The target is a PhnB-like domain-containing protein from Clostridium.

Target sequence: MALELAPFLFMNGRGNEAIEFYKEALNAEVIFKQTKDCSNNDKISSYITYSIVKIGETNINISDVFPGMDYQEGNQVSICINLDDVQEAKRIYEKLIEGGEIMSELKKTHFSPAHALIKDKFGIIFQIYTTIK

Starting binder: SNAELERKRREFVAARFAVLPRLSRVISRGRPTEEQLEEIRRLLNEMADEFLKNIDNAFKALERLKRIVEEIEQ

All structures and binding changes here are computed predictions, not measurements.

## Variant 1: Along helix 1

For binding to the target, F12L/R16Y/F17R/R29Q is predicted to be harmful. Tyr16 still meets target Phe66 but lacks arginine's hydrogen bond to the target's Thr49 backbone. Arg17 only grazes target Phe10, and Gln29 gives up a salt bridge to target Glu4. Any of these losses could contribute.

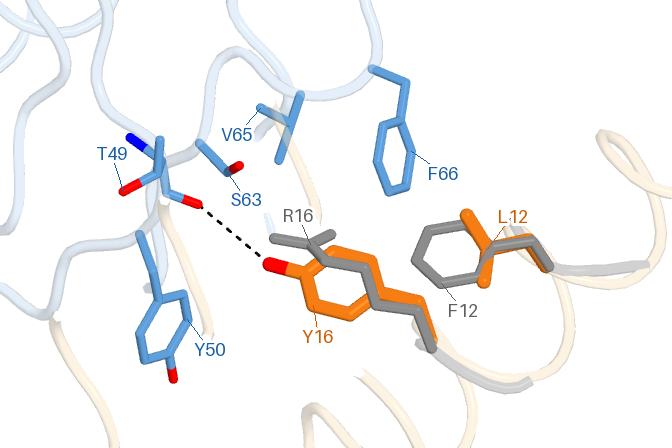
R16Y and F12L near target Thr49 and Phe66, with old side chains gray, new ones orange and target residues blue. The close-ups each come from a single predicted structure, whose polar contacts are dashed; some don't hold up in repeat predictions, and the text doesn't count them.

## Variant 2: A ring at position 48

Edited by R25K/R41G/M47Q/A48F, the binder is expected to bind more strongly. Where Ala48 hardly reached the target, Phe48 rests against its Thr49, Phe66 and Pro67. Lys25 adds a salt bridge to target Glu4. These gains seem to outweigh losing Arg41's packing and hydrogen bonds. This becomes the baseline, the design that further edits build on.

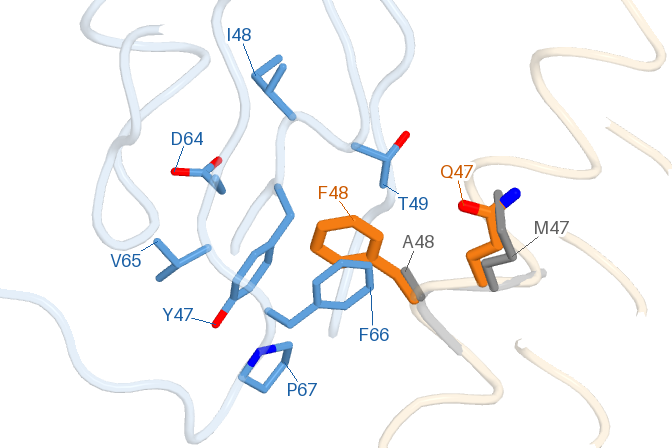
A48F and M47Q near target Thr49, Phe66 and Pro67.

## Variant 3: Valine at position 51

Engineered into the baseline, R29I/Q47M/F51V greatly loosens predicted binding. The smaller Val51 keeps target Phe66 but no longer reaches Met69, and Ile29 cannot form a salt bridge with target Glu4. The binder's Arg16 and Ser28 also lose hydrogen bonds, so the cost may be spread across the interface.

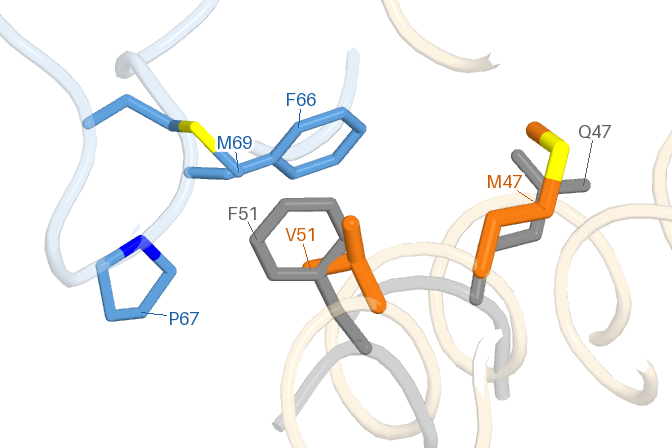
F51V and Q47M near target Phe66, Pro67 and Met69.

## Variant 4: Polar residues in helix 2

V13L/S24Q/I40N/L52R is very harmful to modelled binding. No reliable bound arrangement emerges, so the new contacts are unknown. Replacing the nonpolar Ile40 and Leu52, near target Phe32 and Pro67 respectively, is one possible cause.

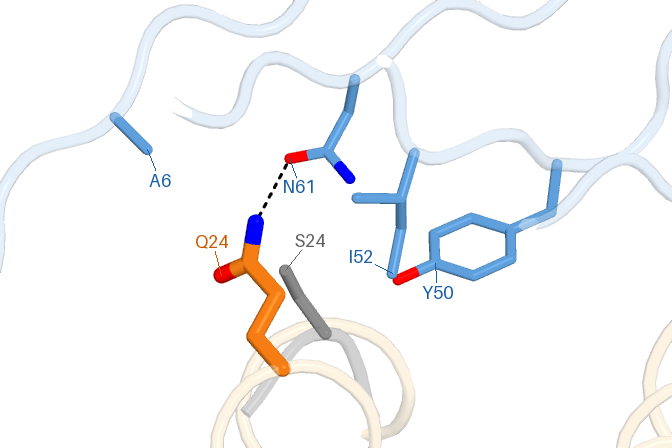
S24Q near target Tyr50, Ile52 and Asn61.

## Variant 5: Tyrosine at position 27

With K25H/I27Y/D49T, the binder is predicted to bind far less strongly. His25 loses the salt bridge to target Glu4, and Thr49 reduces the one with target Lys36 to a hydrogen bond. Tyr27 trades target Phe32 for Ile31, and binder Leu37 also leaves Phe32, suggesting that the bulky ring fits poorly.

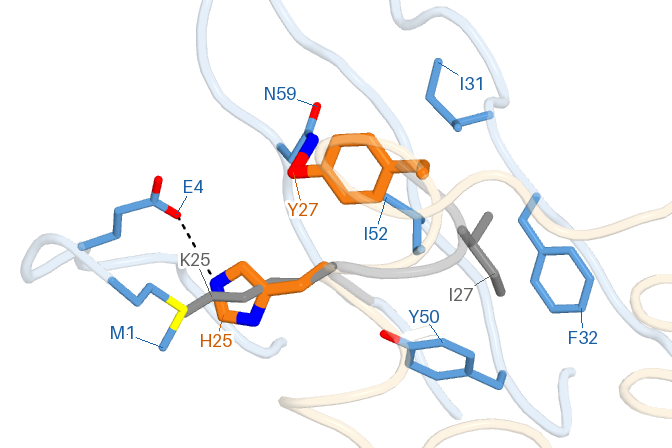
I27Y and K25H near target Met1, Glu4, Ile31, Phe32 and Ile52.

## Variant 6: Proline at position 20

Introducing L20P/S24M/N45D/F51L sharply loosens computed binding, leaving the binder's placement uncertain. Proline may distort the helix where Leu20 lay against target Phe8 and Tyr50. Asp45 also lacks the side-chain hydrogen bond donor that asparagine offered near target Thr35 and Thr49.

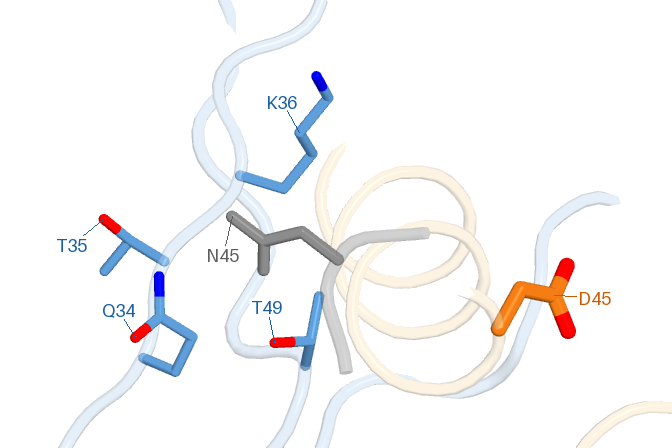
N45D, overlaid on the baseline's pose, near target Gln34, Thr35, Lys36 and Thr49.

## Variant 7: A pair of glutamates

For predicted binding, L23E/R29I/I40E is very harmful. There is no dependable complex to inspect, but Leu23 sat against target Tyr50 and Ile40 near target Phe32. Burying negative charges beside those rings is plausibly costly.

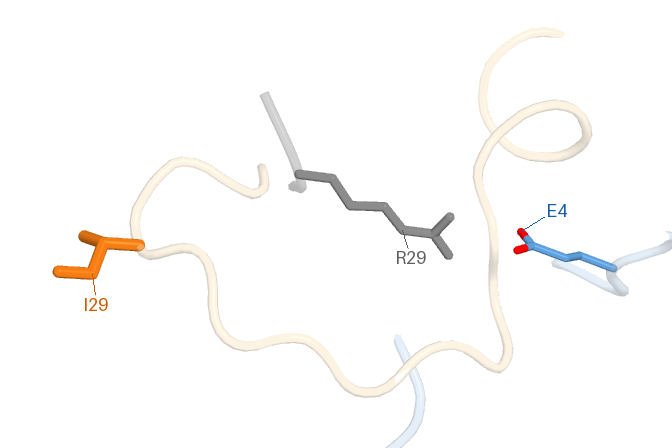
R29I, overlaid on the baseline's pose, near target Glu4.

## Variant 8: A longer amide at position 45

If edited by F17L/L20Y/P21M/N45Q, the binder is expected to bind less strongly. Leu17 and Tyr20 retain their predecessors' aromatic partners, but Gln45 loses contact with target Lys36 and the hydrogen bond to target Thr49. Binder Arg16 also loses its backbone partner at that threonine. This polar network may depend on asparagine's exact reach.

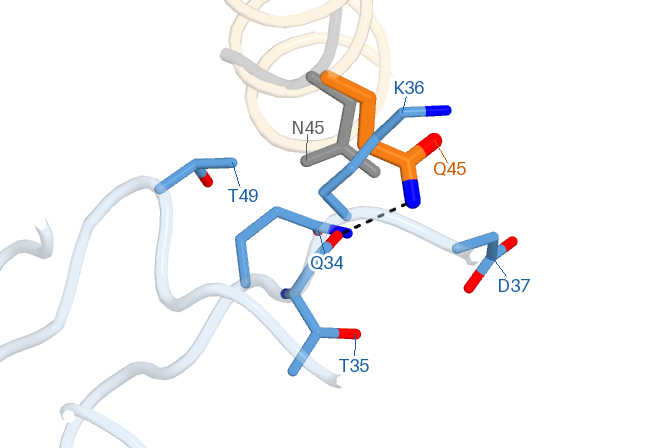
N45Q near target Gln34, Thr35, Lys36 and Thr49.

## Variant 9: Moving leucines and charges

Built into the baseline, R16L/L20R/K25S/L44S greatly weakens modelled binding, and the binder cannot be placed with confidence. Leu20 and Leu44 together covered target Phe8, Phe32 and Tyr50, so polar replacements probably strip away central hydrophobic packing.

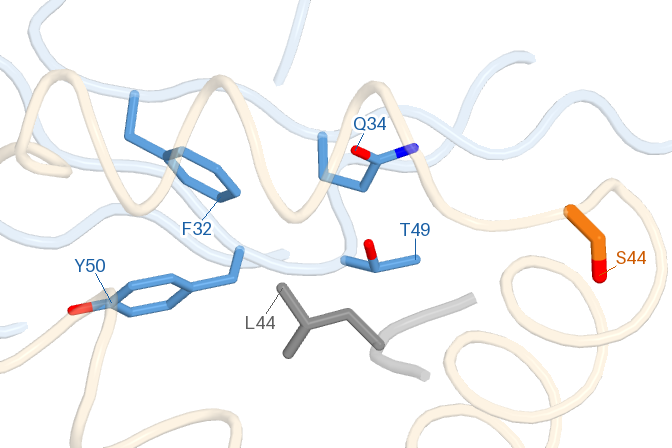
L44S, overlaid on the baseline's pose, near target Phe32, Gln34 and Tyr50.

## Variant 10: Arginine at position 41

V13A/F17I/P21R/G41R is essentially inconsequential for predicted binding. Arg41 regains its packing and its hydrogen bonds to target Gln34 and the Lys33 backbone. Meanwhile, Ala13 falls short of target Phe66, and binder Arg29 loses its salt bridge. Gains and losses may cancel, and the baseline stays unchanged.

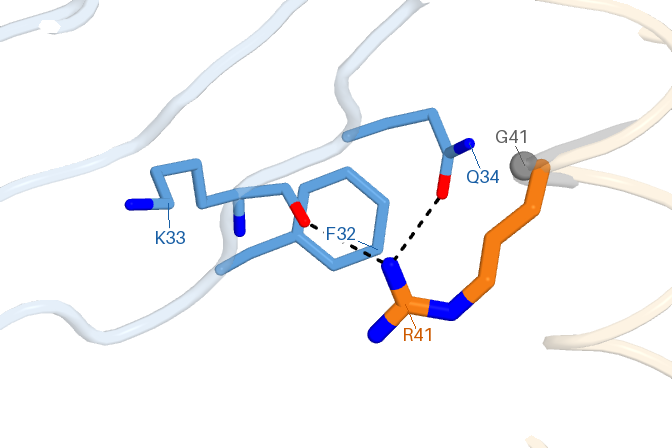
G41R near target Phe32, Lys33 and Gln34.

## Variant 11: The middle of helix 1

With F17L/P21R/S24Q, the binder is predicted to bind more strongly. Unlike proline, Arg21 forms a salt bridge with target Glu4 and leans on Ala6. Gln24 settles against target Ile52, while Leu17 keeps target Phe8 and Phe10 covered. All three edits carry forward.

Each appeared earlier in a variant that brought no gain, and Arg21 had no lasting contact in variant 10. An edit's value is hard to separate from its companions.

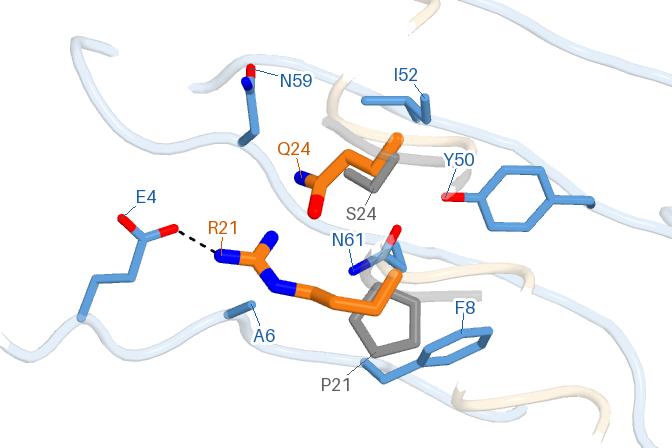
S24Q and P21R near target Glu4, Ala6 and Ile52.

## Variant 12: Trading polarity at positions 28 and 52

Added to the baseline, S28V/E35A/L52N/I68V tightens computed binding. Ser28 only brushed target Asn59, whereas Val28 nestles against both it and Ile52. Asn52 replaces leucine's packing on target Pro67 with a hydrogen bond to its backbone. Ala35 and Val68 make no persistent target contact, so their role is unclear. This is the new baseline.

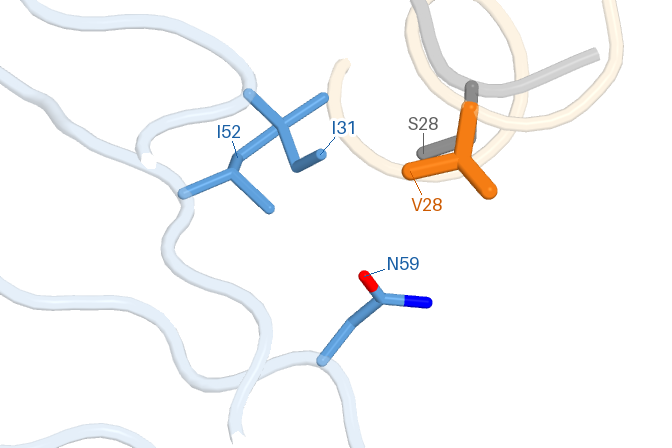
S28V near target Ile31, Ile52 and Asn59.

## Variant 13: Revisiting starting residues

For binding, K25R/V28S/F48A/N52L is predicted to be harmful. Ala48 keeps only target Phe66, giving up Thr49, Val65 and Pro67. Ser28 hydrogen bonds to target Asn59 but leaves Ile52, and Leu52 loses the backbone hydrogen bond. The result supports the larger residues at binder positions 28 and 48 without isolating either.

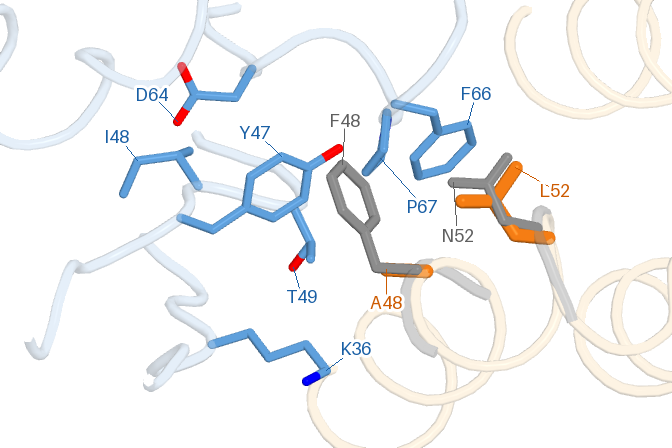
F48A and N52L near target Thr49, Phe66 and Pro67.

## Variant 14: Changing side-chain shapes

Edited by L23I/L44I/N45S/F51H, the binder is expected to bind much less strongly. Ile23 keeps target Tyr50, but Ile44 loses target Phe32, hinting that shape matters alongside hydrophobicity. The short Ser45 misses asparagine's hydrogen bonds, and His51 no longer meets target Met69.

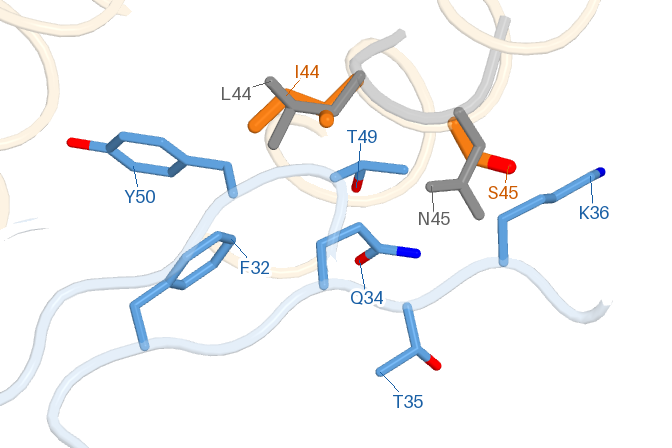
L44I and N45S near target Phe32, Gln34, Thr35 and Thr49.

## Variant 15: Rings at positions 21, 44 and 51

Engineered into the baseline, R21Y/G41Q/L44H/F51W greatly loosens predicted binding. His44 loses target Phe32 and Gln34, and Tyr21 turns the salt bridge with target Glu4 into a hydrogen bond. Trp51 retains target Phe66 and Met69, but binder Val13 loses both, perhaps crowded out by the larger ring.

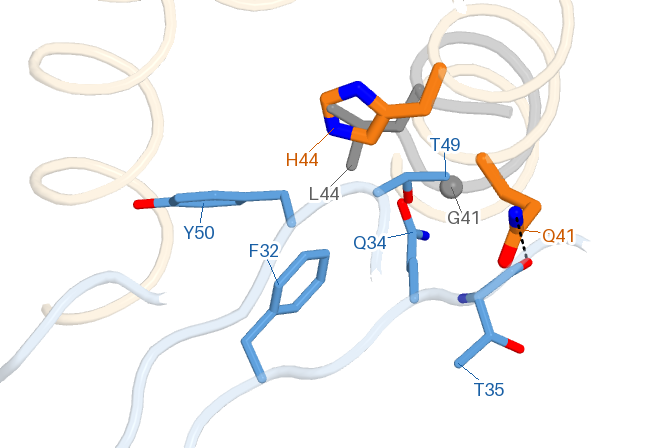
L44H and G41Q near target Phe32, Gln34, Thr35 and Tyr50.

## Variant 16: Lysine at position 44

L20F/R29Q/G41Q/L44K is very harmful to modelled binding. Phe20 leaves target Phe8, Lys44 leaves target Phe32, and Gln29 drops the salt bridge to target Glu4. New hydrogen bonds, including Gln41 to the target's Thr35 backbone and Lys44 to its Gln34, apparently cannot compensate.

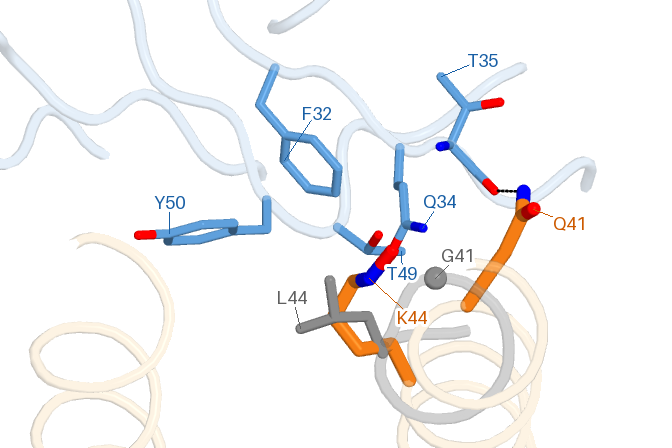
L44K and G41Q near target Phe32, Gln34, Thr35 and Tyr50.

## What this target wants

The best design is variant 12, which includes the edits from variants 2 and 11 and is predicted to bind far more strongly than the start.

Final binder: SNAELERKRREFVAARLAVLRRLQKVIVRGRPTEAQLEEIGRLLNEQFDEFNKNIDNAFKALERLKRVVEEIEQ

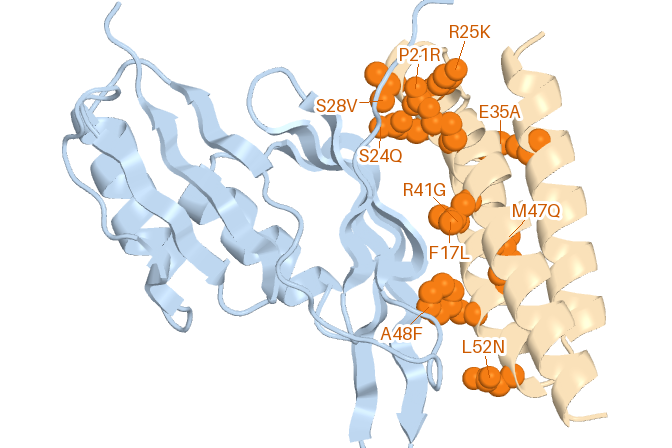
The final complex, with the target pale blue, the binder pale orange and side chains that differ from the start as orange spheres.

The predictions favor aliphatic side chains over the target's strands. Binder Leu17, Leu20 and Leu23 cover target Phe8, Phe10 and Tyr50, while binder Ile27, Val28, Leu37, Ile40 and Leu44 cover target Phe32 and Ile52. At the target loop carrying Phe66, Pro67 and Met69, they favor phenylalanine at binder positions 48 and 51.

The favored polar residues have specific partners. Binder Arg16, Asn45 and Asn52 donate hydrogen bonds to the target backbone. Binder Arg21 and Arg29 pair with target Glu4, and binder Asp49 with target Lys36.

Because edits always came in groups, no single residue's contribution is established. Still, every variant that replaces binder Leu20, Leu44, Asn45 or Phe51 has weaker predicted binding, even when the substitute is chemically similar. The predictions favor keeping those residues, avoiding charge in place of the central leucines, and not trading their packing for extra hydrogen bonds.